The target is nitroimidazole reductase NimA from Jiangellaceae, a member of the pyridoxamine 5'-phosphate oxidase superfamily.

Target sequence: MDVDPRTGMTILDADTCWELLASADVVRLAVVAAGDLEIFPVNAVVDGHTLVFATGEGTKLAAVTIARDVVLEADGADAARGVAWSVVVKGRAERLERFADIYRAEELPLRSWTTHPKQWFVRVRPARITGRRFVSAAGRGRGRR

Starting minibinder sequence: PSEKEVEEIVKFVLEDDEVKSNEAVEKATGRKDHRFTKEERKALLDALKADDVEKMKEIIRKKLNQ

This is the structural model for those sequences.
């Protein structure tokens, strides 16, 4: 375990990163589309070593995630223990089009932020996953006096 | 529904492209949002795995007549 004793930061292994991602309710998706940097909250579900989310047909999120490189970020904290974590996934987002892929995606516990009647499913295939755990400001204040 | 329209939709099913298959149904019927149901998509997936073109046509004809 590579822990910096001055900061308390730990570099997380990939398995831990995936576990943390699976526990996250909201993931933030960043993408550059037509020269604009966009960020969206998504409810992504971990499916193997990929992430899947649903988006409404015709939304801006749907339009910008057709065959795009994206960055996903999730973070969380354990206030009682004074630790926080952040996981970043860099990968490629693609709309699911194949019958078997869509059928399987409909079996995942996905939800949409909207009640849009038509959903596209988007899968993010990671090229890189990184994560860090560190002592939060609350944790530093709690444990020194 | 014409056999030409059925064969166009069969083509997209054979290409394993559910999105284009649904778009072709909407085009053939002129009905926005007229798409295969989950049950119909499962039946098409099974027909695709079995390479059963006649079953694909049967499912598609029924959908176009709805």
């Amino acid at each position: 375990m590579d822990v910096d004793p001055r900061t308390g930061m730990t570099i997380l292994d990939a398995d831990t990163c995936w576990e943390l991602l699976a526990s996250a309710d909201v993931v933030r998706l960043a993408v550059v589309a037509a020269g604009d940097l966009e960020i969206f909250p998504v409810n992504a579900v971990v499916d193997g070593h990929t992430l899947v989310f649903a988006t409404g047909e015709g939304t801006k999120l749907a339009a910008v995630t057709i065959a795009r490189d994206v960055v996903l970020e999730a973070d969380g904290a354990d206030a009682a223990r004074g630790v926080a974590w952040s996981v970043v996934v860099k990968g490629r987002a693609e709309r699911l089009e194949r019958f078997a892929d869509i059928y399987r995606a409909e079996e995942l516990p996905l939800r949409s932020w909207t009640t849009h009647p038509k959903q596209w499913f988007v899968r993010v295939r990671p090229a890189r996953i990184t994560g860090r755990r560190f002592v939060s400001a609350a944790g530093r204040g709690r444990g020194r006096r | 529904p014409s056999e030409k329209e059925v064969e166009e939709i069969v083509k997209f099913v054979l290409e394993d492209d559910e999105v284009k298959s649904n778009e072709a149904v909407e085009k053939a019927t002129g009905r926005k949002d007229h798409r295969f149901t989950k049950e119909e998509r499962k039946a098409l997936l099974d027909a695709l795995k079995a390479d059963d073109v006649e079953k694909m046509k049967e499912i598609i004809r029924k959908k176009l007549n709805q």

All structures and binding effects described here are computed rather than measured, and experiments could give different results.

## Candidate 1: L45R

L45R is predicted to impair binding relative to the starting design. In the binder's third helix, L45 lies against target F99, A100 and Y103. Arginine still reaches the first two but loses the tyrosine, and its charged end probably suits this nonpolar patch less well than leucine does. The starting sequence remains the working design.

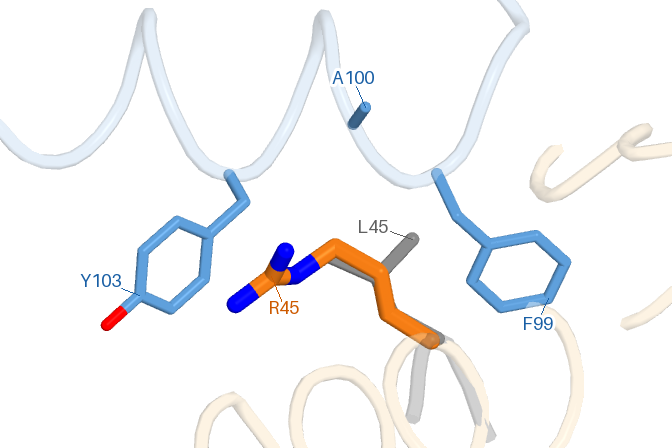
L45R beside target F99, A100 and Y103, with the old side chain in gray, the new one in orange and target residues in blue. Dashes in these pictures mark polar contacts in a single prediction; the description keeps to bonds found in a majority of the models.

## Candidate 2: E18Y+S21L+R31K

With E18Y+S21L+R31K, predicted binding is reduced. In the binder's second helix, Y18 keeps the glutamate's backbone hydrogen bond with target E97 and its packing against target F99 and I102. Binder L21 rests on target F99, which serine only grazes, while loop position 31 makes no lasting contact as either residue. Elsewhere, binder D33 loses its packing and salt bridge with target K118. That loss may contribute, but this candidate does not separate the mutations, and none is kept.

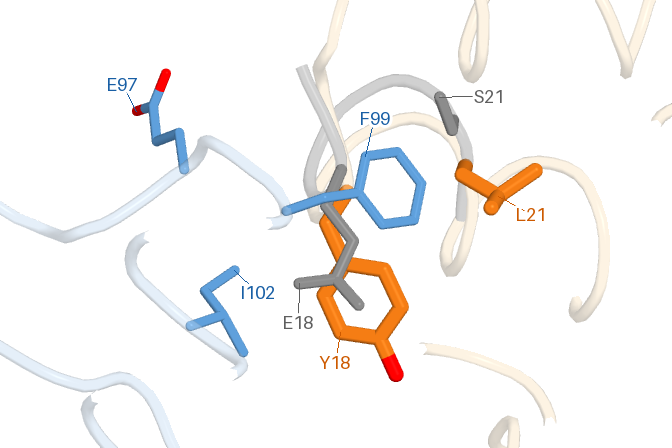
E18Y and S21L with target E97, F99 and I102.

## Candidate 3: V19R+R41A+L45N

Predicted affinity falls sharply with V19R+R41A+L45N. In the working design, V19 of the second helix touches target R95 and E97, R41 of the third helix forms a salt bridge with target E106, and L45 covers the patch around target A100. The candidate cannot be placed reliably on the target, so its contacts are unknown. Removing a charge pair and two nonpolar side chains together plausibly costs too much, and the set is discarded.

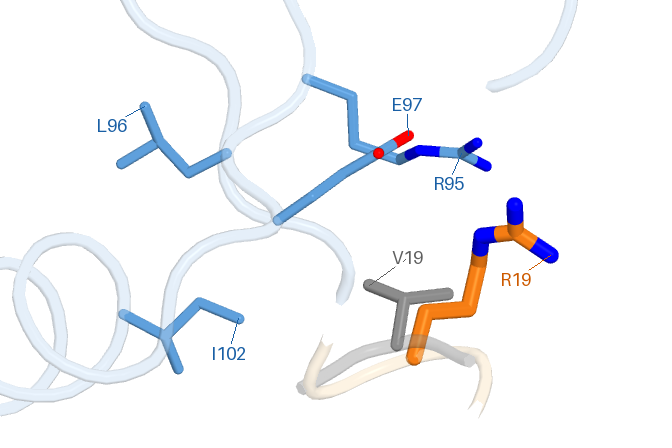
V19R with target R95, L96, E97 and I102.

## Candidate 4: R41F

The predicted effect of R41F is strongly negative. Phenylalanine cannot replace the salt bridge between binder R41 and target E106, and no dependable bound structure emerges. This suggests that the arginine helps hold the third helix on the target, although a poor fit of the rigid ring could add to the damage. R41 stays.

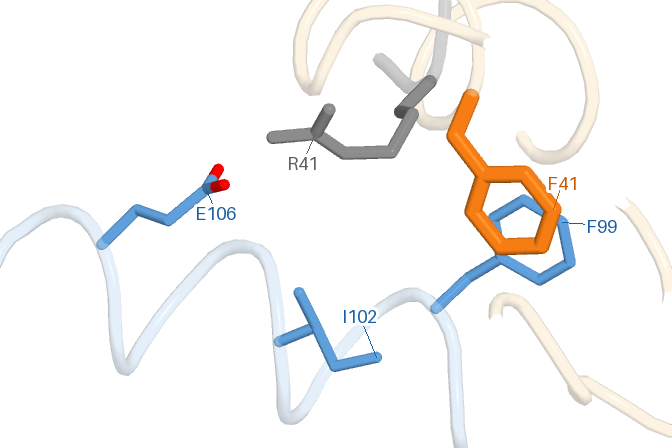
R41F overlaid on the working design's pose, with target F99, I102 and E106.

## Candidate 5: V19A

The V19A candidate is predicted to bind much more weakly. Valine sits against both target R95 and E97, whereas alanine reaches only E97. Although these target residues are charged, their side chains have hydrocarbon stretches that a nonpolar group can cover. Alanine appears too small to do so, and valine is retained.

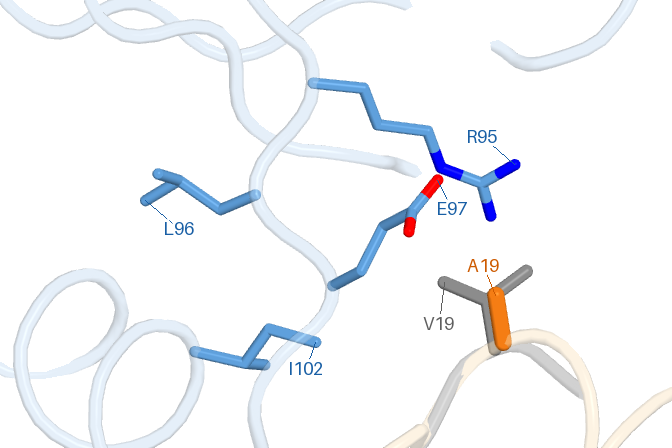
V19A next to target R95, L96, E97 and I102.

## Candidate 6: D16P+K32N+R41I

D16P+K32N+R41I is predicted to impair binding severely. Binder D16, in the loop after the first helix, packs and pairs its charge with target R98 and hydrogen bonds to the backbone of target F99. Binder K32, in the next loop, only brushes target K118. The candidate's placement is too uncertain to show new contacts. Isoleucine cannot form the salt bridge to target E106, which fits the result for R41F, but proline may also distort its loop. None of the mutations is carried forward.

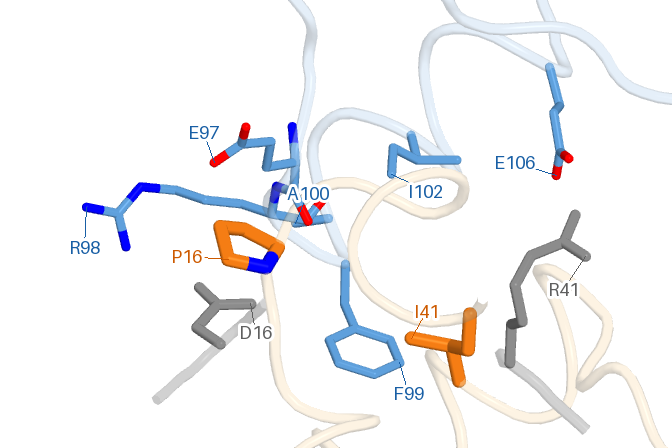
D16P and R41I overlaid on the working design's pose, with target E97, R98, F99, A100, I102 and E106.

## Candidate 7: L44M

L44M is predicted to improve binding. At this position in the third helix, both leucine and methionine contact target F99. The gains appear elsewhere: binder L48 now also meets that ring, and binder D33 touches target P117. The unbranched, flexible methionine may let the helix settle more closely around the phenylalanine while keeping its surroundings nonpolar. L44M enters the working design.

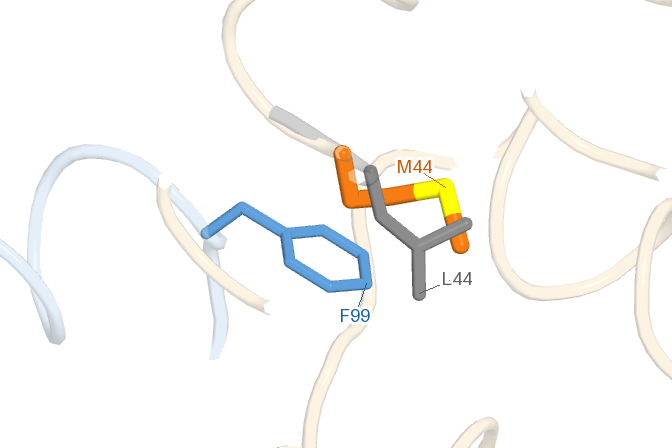
L44M beside target F99.

## Candidate 8: R35Q

Predicted binding is essentially unchanged by R35Q. In the loop before the third helix, binder R35 forms a salt bridge with target E57 but also lies against the positively charged target K118. Glutamine keeps the packing on the lysine and gives up both the attraction and the repulsion, which may roughly cancel. The working design keeps R35.

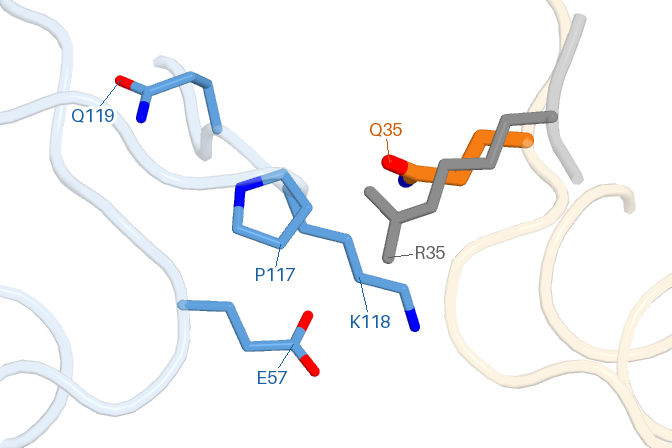
R35Q with target E57, P117, K118 and Q119.

## Candidate 9: D17N

D17N leaves predicted affinity about where it is. The binder's loop residue D17 sits near target E97, another negative charge, and asparagine replaces this pairing with a hydrogen bond. Meanwhile, binder D33 loses its contact with target P117. The local chemistry looks more favorable but yields no clear net gain, so the mutation is not adopted from this candidate.

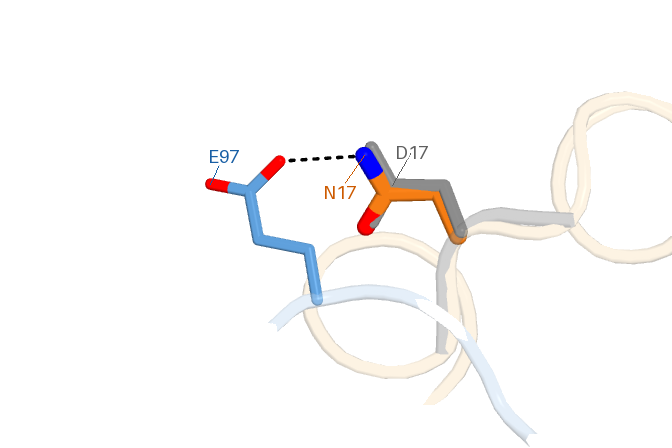
D17N next to target E97.

## Candidate 10: E26R+L45W+L48P

With E26R+L45W+L48P, predicted binding is greatly reduced. In the second helix, binder E26 forms a salt bridge with target K118; arginine instead leans on that lysine and pairs with target E57. Binder R35 loses its own bridge to E57 and its closeness to the lysine's charge, and binder D33 no longer packs against the lysine.

In the third helix, W45 touches target F99 and A100, where leucine in the working design touches A100 and Y103. Binder P48 loses the leucine's contact with target F99, although binder R41 gains one. Proline may disturb the helix, and the rearranged charges or the lost tyrosine contact could also matter. The set is dropped.

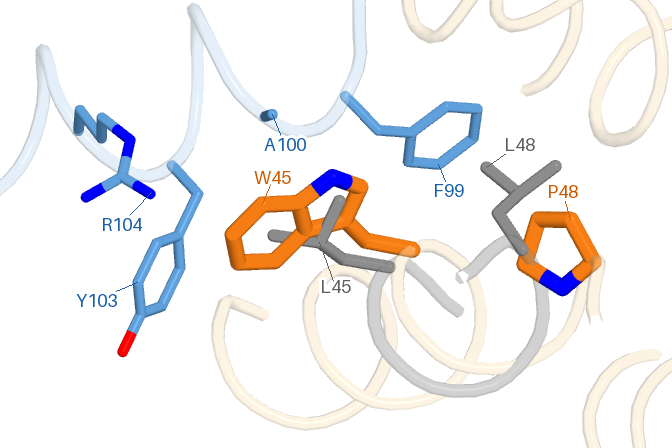
L45W and L48P with target F99, A100, Y103 and R104.

## Candidate 11: S21L

On its own, S21L has a negative predicted effect. Leucine turns the serine's marginal contact with target F99 into full packing, while binder D33 loses target P117. The same loss accompanies the neutral D17N, so the contacts do not explain the decline. The result agrees with candidate 2 and indicates that extra contact with the ring is not automatically useful. S21 is retained.

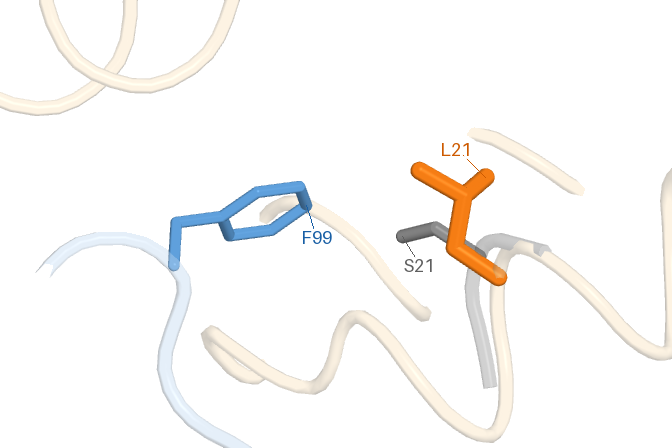
S21L beside target F99.

## Candidate 12: R35K

Predicted affinity falls steeply with R35K. Arginine contacts target E57 and K118, whereas the lysine variant has no trustworthy bound arrangement. Loss of the salt bridge alone is an unlikely cause, since glutamine is tolerated. Lysine may keep the repulsion from target K118 while pairing less well with target E57, but this is conjecture. The mutation is not kept.

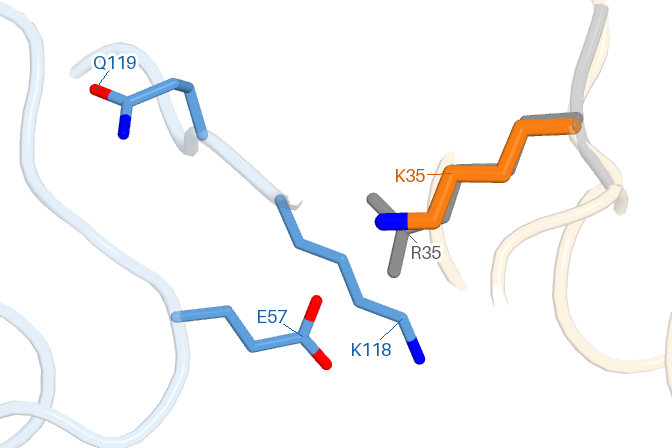
R35K overlaid on the working design's pose, with target E57, K118 and Q119.

## Candidate 13: M44F

The M44F candidate is predicted to bind far more weakly. Binder M44 rests against target F99, and with phenylalanine in its place the complex cannot be modelled with confidence. Since leucine and methionine both fit, the site probably lacks room for a broad, rigid ring, however nonpolar. M44 stays.

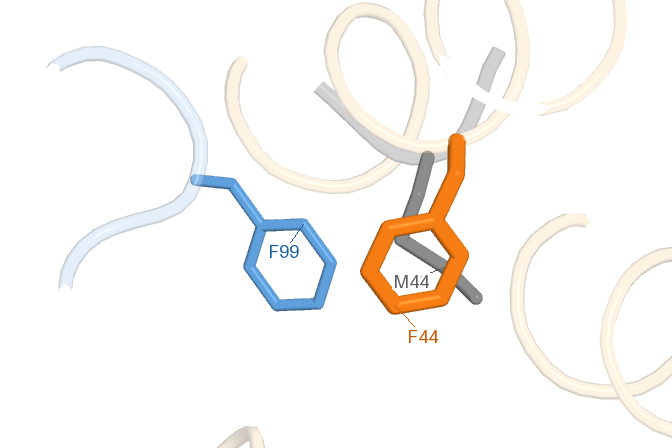
M44F overlaid on the working design's pose, with target F99.

## Candidate 14: D16S

The predicted effect of D16S is roughly neutral. Serine gives up the aspartate's packing and salt bridge with target R98, but hydrogen bonds through its own backbone to that of target F99. Binder V19 gains a backbone hydrogen bond with target E97, binder K38 reaches target E106, and binder D33 leaves target P117. The salt bridge seems dispensable, perhaps because the new contacts compensate. The working design keeps D16.

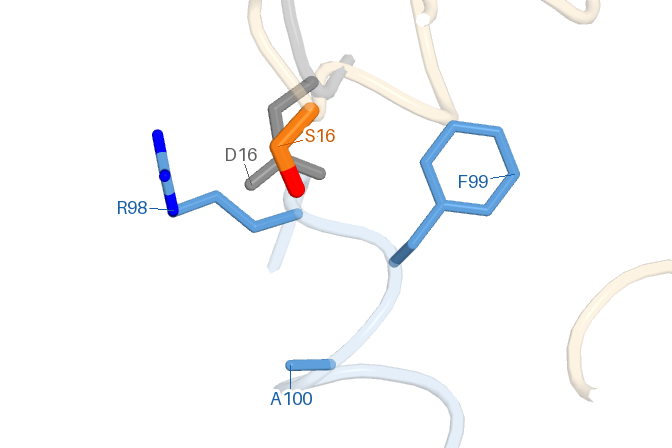
D16S with target R98, F99 and A100.

## Candidate 15: D17N+V19I+N22Q

Predicted affinity rises with D17N+V19I+N22Q. Binder N17 again replaces a like-charge pairing with a hydrogen bond to target E97. Binder I19 keeps the valine's contacts with target R95 and E97 and extends to target I102. Position 22, in the second helix, has no persistent contact before or after. Binder D33 loses target P117, and the charge of binder R35 is no longer close to that of target K118.

Because D17N alone is neutral, the added reach of isoleucine is a plausible contributor, but V19I is not tested alone and the mutations may act together. All three join L44M in the working design.

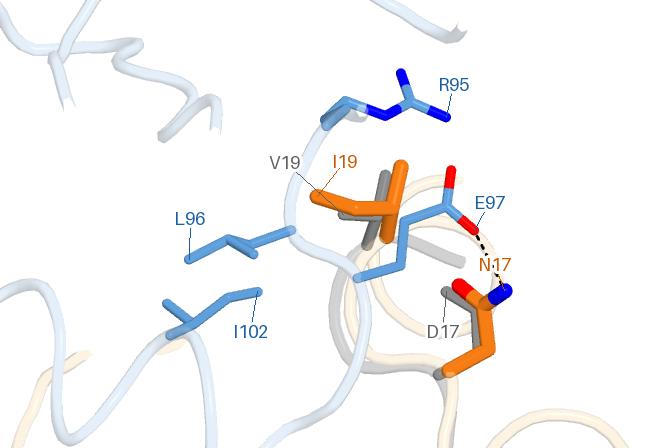
V19I and D17N with target R95, L96, E97 and I102.

## Candidate 16: I19Q

I19Q is predicted to impair binding. Glutamine still lies against target R95 and E97 and adds a backbone hydrogen bond with the latter, but it loses target I102. Binder L45 also gains contact with target F99. These additions apparently do not make up for a branched nonpolar side chain at position 19, so I19 is retained.

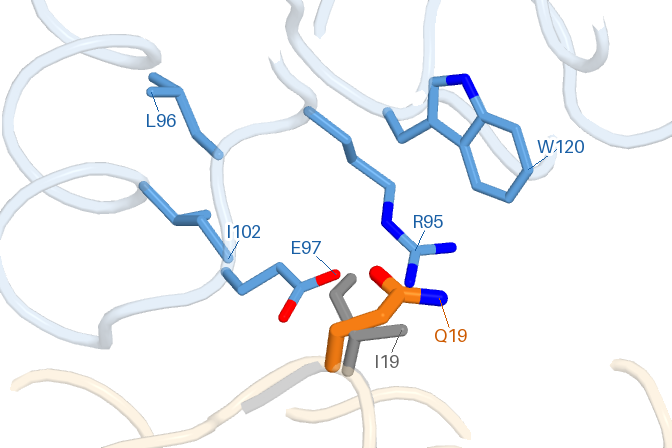
I19Q with target R95, L96, E97, I102 and W120.

## Final design

The best design is candidate 15, which carries D17N+V19I+N22Q+L44M and is predicted to bind much more tightly than the starting design, with a confidently modelled interface.

Final sequence: PSEKEVEEIVKFVLEDNEIKSQEAVEKATGRKDHRFTKEERKAMLDALKADDVEKMKEIIRKKLNQ

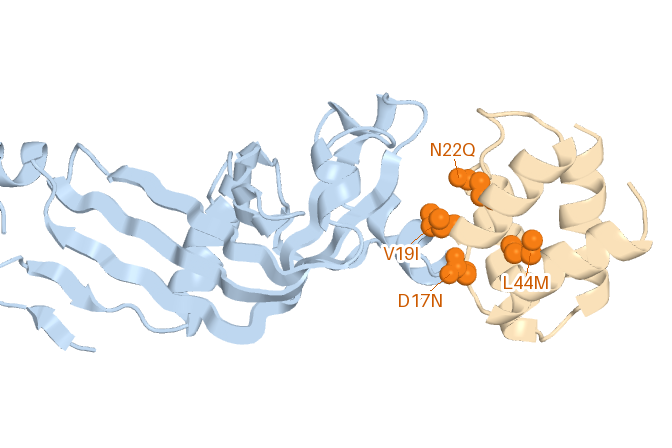
The final complex, with the target in pale blue, the binder in pale orange and side chains that differ from the start as orange spheres.

## What the predictions favor

The predictions favor a binder that covers the nonpolar face of the target helix bearing F99, A100, I102 and Y103. Target F99 is central, surrounded by binder V13, E18, F36, M44 and L48. Binder L45 covers target A100 and Y103, and binder K38, R41 and K42 also line that tyrosine. Shape appears to matter as much as hydrophobicity: position 44 does best with flexible methionine, position 45 with leucine, and position 19 with a branched nonpolar residue, isoleucine in the best design.

Around this core, the favored binder pairs R41 with target E106 and uses positions 16 to 18 to hydrogen bond with target E97 and the backbone of target F99. The polar edge allows some freedom, accepting aspartate or serine at binder position 16, aspartate or asparagine at 17, and arginine or glutamine at 35.

The binder changes to avoid are a small or polar residue at 19, leucine at 21, lysine at 35, phenylalanine at 44 and arginine at 45. Every candidate that replaces R41 is predicted to bind far more weakly. Prolines at 16 and 48 also warrant caution, although they are tested only alongside other mutations.